Designing a minibinder for an archaeal DUF126 protein

A phenylalanine on a target helix stands out in this site, among other nonpolar side chains and with charged residues around the edges. The target is a DUF126 domain-containing protein from Archaea, possibly one domain of it, and the binder is a helical protein of 81 residues.

Target sequence: MTKRIEGRVIVSWEEPLTGRVIKYTKKVSFLGDIDPSTGKAIRTLDKKQRKIANKILFFPGSKGSTVGSAVLYGLAKRGKAPKLIVTPKPDLVTMGGTIFGEIPTLKISTDSFELVDDGEQARAYVKGNKGIIEVGG

Starting binder: SDELLRILKKQLSDFAKVVPKHFHPDGGKDIKALEKVLKNSKTAEELAEEIRELAKRSPGKKFRRLFRVIADLIQEEIEEE

Predicted structure:
């Protein structure tokens, strides 16, 4: 069954995005949990050690570190950032990285975050000042 | 509240250190303006309002968007408190 969630656009995008969901249930440290050159997650965050590049990345929140923000920016400049970042709890330092790195970013509710499962296929588009994510199918 | 204001100022102060080092060496004027707002604001509401005003005066598109996003996020935190 397709789930539909919406949120506030932090960094907008033009064309609809499609991609596989990576959903983490722990706070992400972009400094410590993500390889800065490859975008590969360490095993304690992600047992599959997936790369976040070109994925639709969901996480409950992030540790707002200056180096972590720079890691995210650097991944964007190398074409290895997530296709879309989605979180109910954006921190201001990490959002700096997404804004300067031009990484599509959406803030959603905690309830909407709970509806999404890791590994699902999703489609995301902008409608007005809102972002819509259709998950599943 | 005073606790919310303190948390927000800490986050924004940390962010101010990141911009010239990693993102935008030429962003110093916008960062100095932000630092002045952090020093002078006495409530979370005033902080949000002053940052929204920074967005209006910022000459670059990325700093305008950044300050608008920051102000919106602060306002949401105020309303959730």
């Amino acid at each position: 069954m397709t789930k539909r969630i919406e949120g506030r656009v932090i960094v907008s995008w033009e064309e609809p995005l499609t991609g596989r969901v990576i959903k983490y249930t722990k706070k992400v440290s972009f400094l410590g949990d993500i390889d800065p050159s490859t975008g590969k997650a360490i095993r304690t965050l992600d047992k599959k050690q997936r790369k976040i590049a070109n994925k639709i990345l969901f996480f409950p929140g992030s540790k707002g570190s200056t180096v972590g923000s720079a890691v995210l920016y650097g991944l964007a400049k190398r074409g290895k950032a997530p296709k879309l970042i989605v979180t109910p709890k954006p921190d201001l330092v990490t959002m700096g990285g997404t804004i300067f790195g031009e990484i599509p970013t959406l803030k959603i509710s905690t309830d909407s975050f709970e509806l999404v499962d890791d590994g699902e296929q999703a489609r995301a588009y902008v409608k007005g000042n809102k972002g819509i994510i259709e998950v599943g199918g | 509240s005073d606790e919310l204001l303190r948390i927000l100022k800490k986050q924004l102060s940390d962010f101010a250190k990141v911009v010239p080092k990693h993102f935008h060496p030429d962003g110093g004027k916008d960062i100095k303006a932000l630092e002045k707002v952090l020093k002078n604001s006495k409530t979370a509401e005033e902080l949000a309002e002053e940052i929204r005003e920074l967005a209006k005066r910022s000459p670059g598109k990325k700093f305008r968007r950044l300050f608008r996003v920051i102000a919106d996020l602060i306002q949401e935190e105020i309303e959730e408190e």

All structures and outcomes here come from prediction, and none is a laboratory measurement. The binder meets the site, including that phenylalanine, Phe100, mainly through its first and fourth helices. Every substitution is made in the binder, and each variant is compared with the incumbent, the best design so far.

Problem: What does changing leucine 73 to methionine do in the fourth helix?

Solution: It is expected to help, and this variant becomes the incumbent. Leucine lies against the target's Pro90 and Leu92, whereas methionine keeps Leu92 and trades Pro90 for Met95. The binder's Val69 also reaches Met95, although the first helix loses a little contact. A longer, flexible side chain may fit this nonpolar patch better.

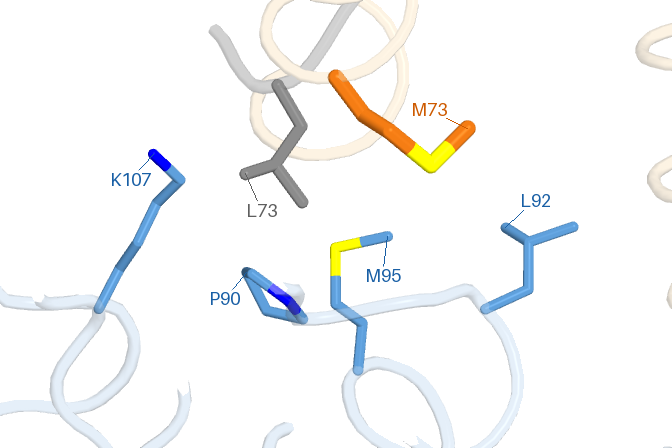
Leucine 73 to methionine, with the old side chain gray, the new one orange, and target Pro90, Leu92, Met95 and Lys107 blue. Only one of the repeated predictions is pictured each time, with dashes for its possible hydrogen bonds; the text counts only contacts that most of the models share.

Problem: How does phenylalanine 23 to leucine fare in the first helix?

Solution: It is expected to hurt badly, so the incumbent stays. The ring spans the target's Ser69, Ala70, Tyr73, Gly96 and Phe100, but leucine retains only Phe100. The binder's Val18 and His22 also leave target Thr66 and Ala70, with His22 moving to Tyr73. In this setting, the first helix appears to shift out of place.

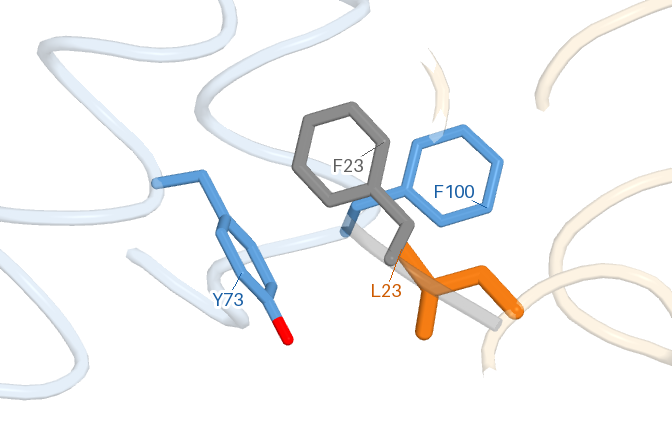
Phenylalanine 23 to leucine near target Tyr73 and Phe100, with the old binder superimposed on the new pose.

Problem: What follows from leucine 12 to phenylalanine together with valine 18 to isoleucine?

Solution: The pair is expected to hurt, though with some doubt, and is not kept. Both lie in the first helix. Position 12 still meets target Leu92, and isoleucine adds target Val67 to the existing Thr66 contact. The binder's Met73, however, loses Leu92, perhaps because the new ring competes for it.

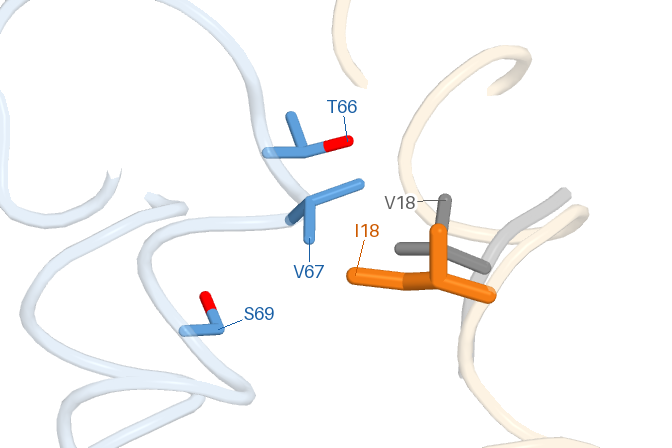
Valine 18 to isoleucine beside target Thr66, Val67 and Ser69.

Problem: What about histidine 22 to asparagine, lysine 62 to proline and arginine 65 to lysine?

Solution: Together they are expected to hurt severely, and all are dropped. Position 22 keeps target Ala70. In the fourth helix, proline retains contact with target Phe100 but gives up lysine's hydrogen bond to that backbone, its contact with Ile99 and its salt bridge to Glu102. Lys65 still touches target Ile99 but lacks arginine's hydrogen bond to the Ile10 backbone. The lost polar links are plausible causes, though the blame cannot be divided.

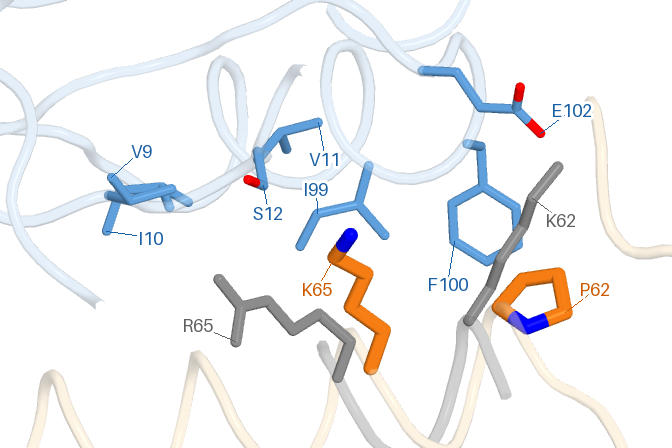
Arginine 65 to lysine and lysine 62 to proline, near target Ile10, Ile99, Phe100 and Glu102.

Problem: What happens on changing methionine 73 to tryptophan?

Solution: This is expected to help, and tryptophan is carried forward. Its target partners remain Leu92 and Met95, so no new contact explains the gain. The broad ring may simply cover the same nonpolar surface more fully.

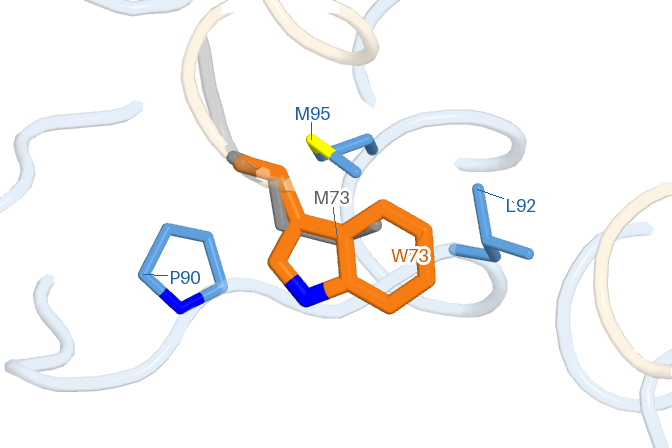
Methionine 73 to tryptophan beside target Pro90, Leu92 and Met95.

Problem: How do glycine 60 to aspartate and arginine 65 to asparagine fare together?

Solution: They are expected to help, and both join the incumbent. Position 60 lies in a loop, with no lasting target contact before or after. Arg65 in the outgoing design touches target Ile99 but no longer bonds to the Ile10 backbone, while asparagine does both. A short amide may hold that hydrogen bond more steadily, but an indirect effect of Asp60 is also possible.

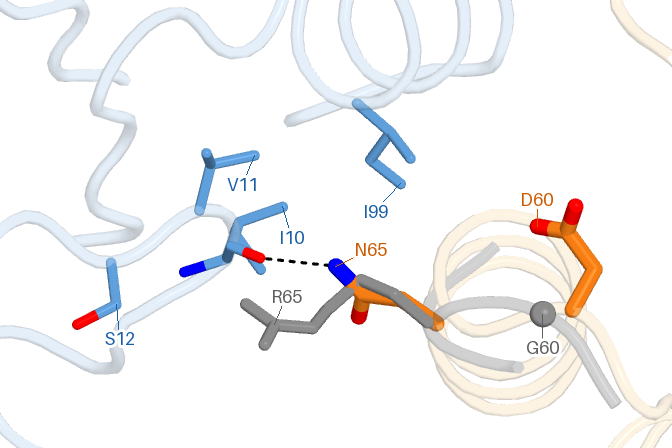
Arginine 65 to asparagine and glycine 60 to aspartate, with target Ile10, Val11, Ser12 and Ile99.

Problem: What comes of aspartate 14 to histidine with lysine 61 to arginine?

Solution: The combination is expected to hurt and is set aside. Position 14, in the first helix, only grazes target Thr66 in either form. In the fourth helix, arginine forms a salt bridge to target Glu102, where lysine has no stable partner. These contacts do not explain the decline.

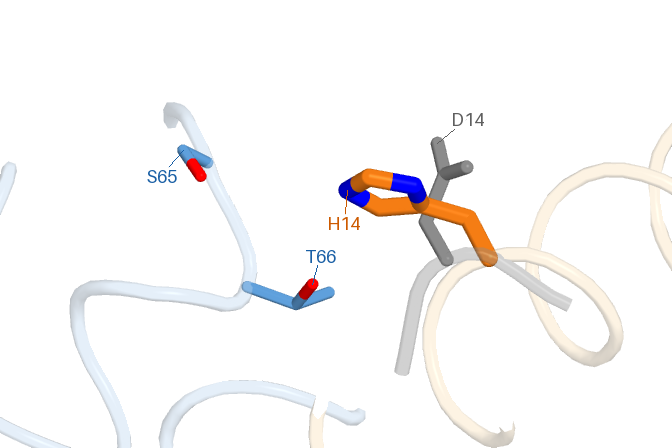
Aspartate 14 to histidine near target Ser65 and Thr66.

Problem: What is the effect of lysine 62 to valine plus aspartate 72 to tryptophan?

Solution: This variant is expected to hurt greatly, and the incumbent stands. Valine keeps target Phe100 but loses Ile99 and the Glu102 salt bridge. Farther along the fourth helix, tryptophan lies against target Arg8, Ile10, Pro90 and Lys107, where aspartate makes no steady contact. Meanwhile the binder's Asn65 loses its hydrogen bond and its hold on target Ile99, and Leu66 leaves target Met95. The new surface seems a poor trade for these losses.

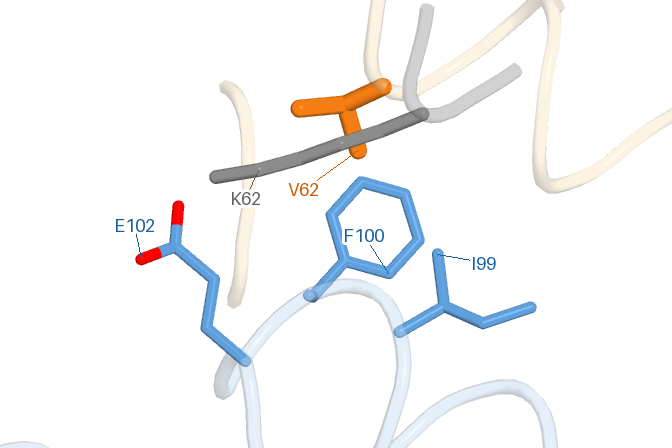
Lysine 62 to valine beside target Ile99, Phe100 and Glu102.

Problem: And aspartate 72 to tryptophan alone?

Solution: It is expected to hurt, and Asp72 stays. The ring reaches target Arg8 and Lys107, but the binder's Phe23, Lys62 and Leu66 lose target Ala70, Ile99 and Met95, respectively. Bulk at this charged edge may disturb the fit elsewhere. Because the setback is smaller than with valine 62 included, replacing Lys62 appears to carry its own cost.

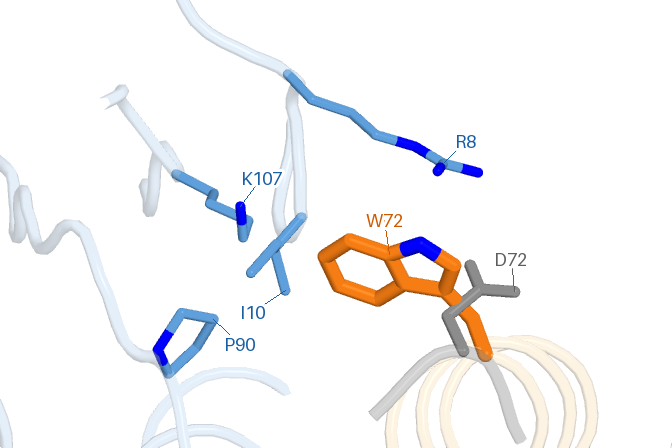
Aspartate 72 to tryptophan near target Arg8, Ile10, Pro90 and Lys107.

Problem: How does a variant with valine 19 to isoleucine, lysine 61 to arginine and lysine 62 to valine compare?

Solution: It is expected to hurt considerably and is discarded. Position 19, in the first helix, stays on target Phe100. Val62 touches target Ile99 and Phe100 but cannot pair with Glu102, which Arg61 only brushes. The binder's His22, Asn65 and Leu66 also lose contacts. The missing salt bridge is a likely contributor, since every replacement of Lys62 removes it and accompanies a large setback.

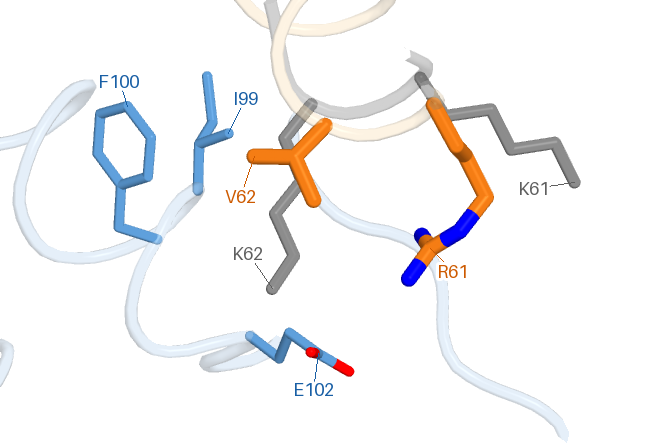
Lysine 62 to valine and lysine 61 to arginine, near target Ile99, Phe100 and Glu102.

Problem: What does phenylalanine 15 to leucine do in the first helix?

Solution: The substitution is expected to hurt sharply, so phenylalanine remains. The ring rests on target Leu92 and Gly96, while leucine meets only Val93. The binder's Lys62, Leu66 and Ile70 also lose nonpolar contacts, and Lys62 comes near the like-charged target Lys77. Glycine leaves room on a helix surface, and a flat ring may fill it in a way leucine cannot.

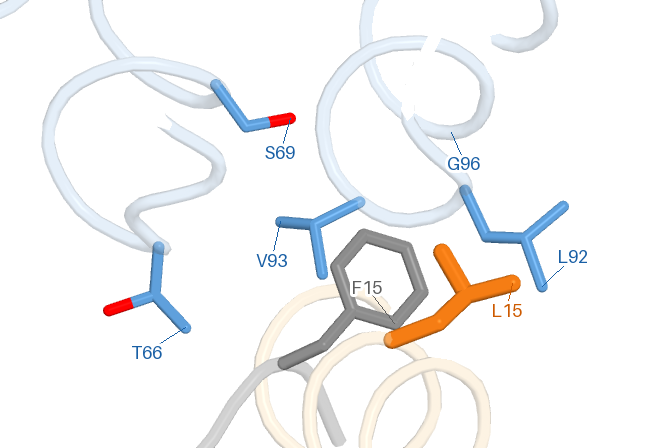
Phenylalanine 15 to leucine among target Thr66, Ser69, Leu92, Val93 and Gly96.

Problem: What results from phenylalanine 23 to leucine, valine 69 to leucine and glutamate 76 to arginine together?

Solution: The trio is expected to help and forms the new incumbent. This time Leu23 keeps all of the ring's target partners: Ser69, Ala70, Tyr73, Gly96 and Phe100. In the fourth helix, Leu69 meets target Ile10 and Met95 as valine does, perhaps more snugly. Arg76 trades a salt bridge with target Lys107 for a hydrogen bond to the Pro90 backbone, despite the like charge now close by. This variant alone cannot apportion the credit.

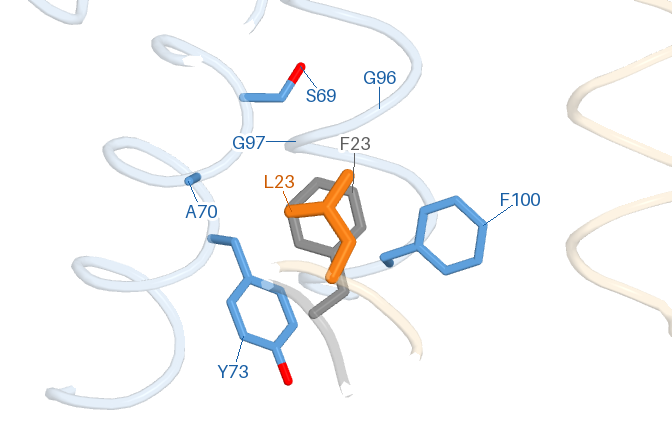
Phenylalanine 23 to leucine among target Ser69, Ala70, Tyr73, Gly96 and Phe100.

Problem: How does phenylalanine 15 to isoleucine fare?

Solution: It is expected to hurt heavily and is not adopted. The ring covers target Thr66, Leu92 and Gly96, but isoleucine holds only Leu92. The binder's Leu23 also loses target Ser69, Ala70 and Gly96. As with leucine at position 15, a smaller, branched side chain seems unable to keep the binder seated.

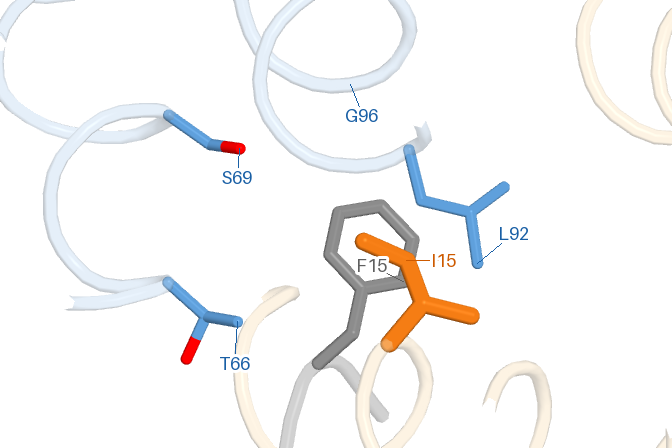
Phenylalanine 15 to isoleucine near target Thr66, Ser69, Leu92 and Gly96.

Problem: What happens when position 23 is changed back, leucine 23 to phenylalanine?

Solution: The reversal is expected to hurt, and leucine is retained. Both side chains meet the same target residues, so the contacts offer no explanation. Leucine is favored here yet fares much worse in the earlier design, which suggests that the choice depends on the rest of the binder.

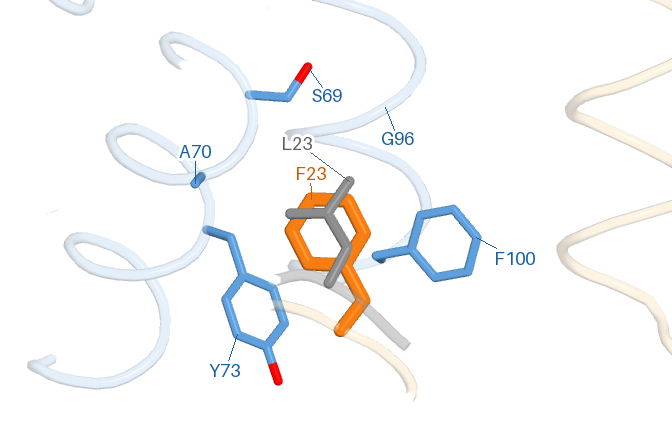
Leucine 23 to phenylalanine among target Ser69, Ala70, Tyr73, Gly96 and Phe100.

Problem: What about valine 19 to leucine with asparagine 65 to valine?

Solution: These are expected to hurt markedly, and neither is kept. Position 19 still touches target Phe100, but the binder's nearby Leu23 loses target Ser69, Ala70 and Gly96. Val65 keeps target Ile99, yet its side chain cannot hydrogen-bond to the Ile10 backbone. Crowding in the first helix, the lost bond, or both could be responsible.

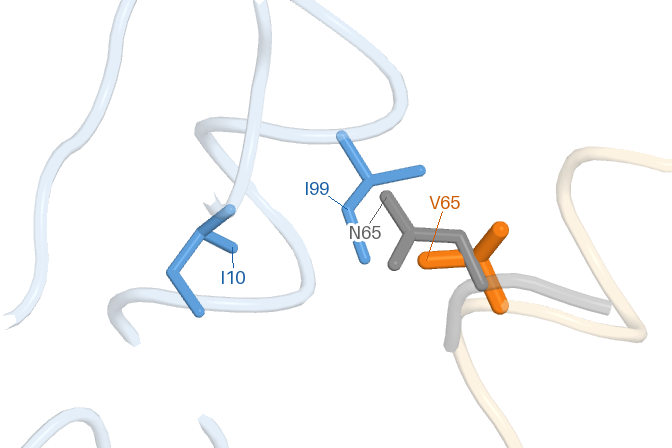
Asparagine 65 to valine beside target Ile10 and Ile99.

Problem: What is the effect of histidine 22 to asparagine with leucine 69 to phenylalanine?

Solution: The pair is expected to hurt a great deal, leaving the incumbent in place. Asn22 gives up target Ala70 for a hydrogen bond to Tyr73. Phe69 keeps target Met95 but leaves Ile10 for Pro90 and Asp91. The binder's Val19 and Leu23 lose contacts too. The ring may be too bulky for its slot, although Asn22 appears in another poor variant and may share the blame.

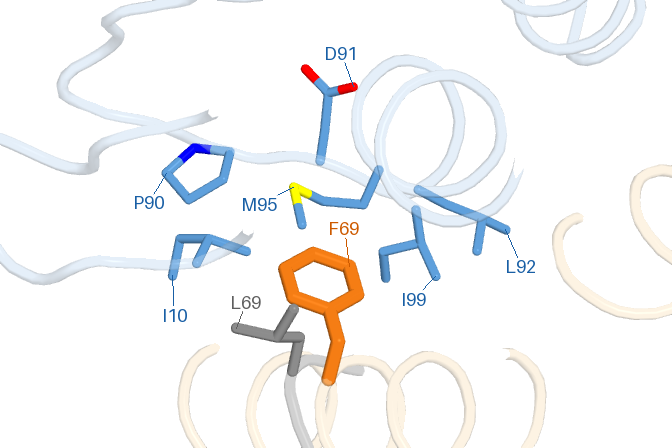
Leucine 69 to phenylalanine near target Ile10, Pro90, Asp91 and Met95.

The best design overall carries Leu23, Asp60, Asn65, Leu69, Trp73 and Arg76. It is expected to do far better than the start, and its interface is predicted with confidence.

Final binder: SDELLRILKKQLSDFAKVVPKHLHPDGGKDIKALEKVLKNSKTAEELAEEIRELAKRSPDKKFRNLFRLIADWIQREIEEE

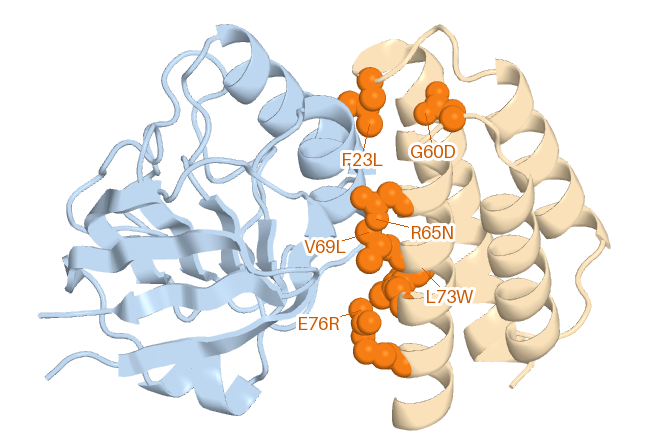
The final complex, with the target pale blue, the binder pale orange and side chains that differ from the start as orange spheres.

The predictions favor broad nonpolar coverage of the target's helices. Binder position 15 wants an aromatic ring over target Leu92 and Gly96, and position 73 does best with tryptophan against target Leu92 and Met95. Position 23 needs a nonpolar side chain reaching from target Ala70 to Phe100, with leucine preferred in the final setting. Binder Val19, Phe63 and Leu66 also surround Phe100, while a medium aliphatic residue at 69 spans target Ile10 and Met95.

At the edges, the favored design keeps Lys62 paired with target Glu102, with Asn65 and Arg76 bonded to the target backbone at Ile10 and Pro90. The predictions argue against leucine or isoleucine at 15 and tryptophan at 72. Less directly, since these changes occur only in combinations, they discourage replacing His22 or Lys62, valine at 65 and phenylalanine at 69. Extra contacts at the rim are a poor bargain when the central ones loosen.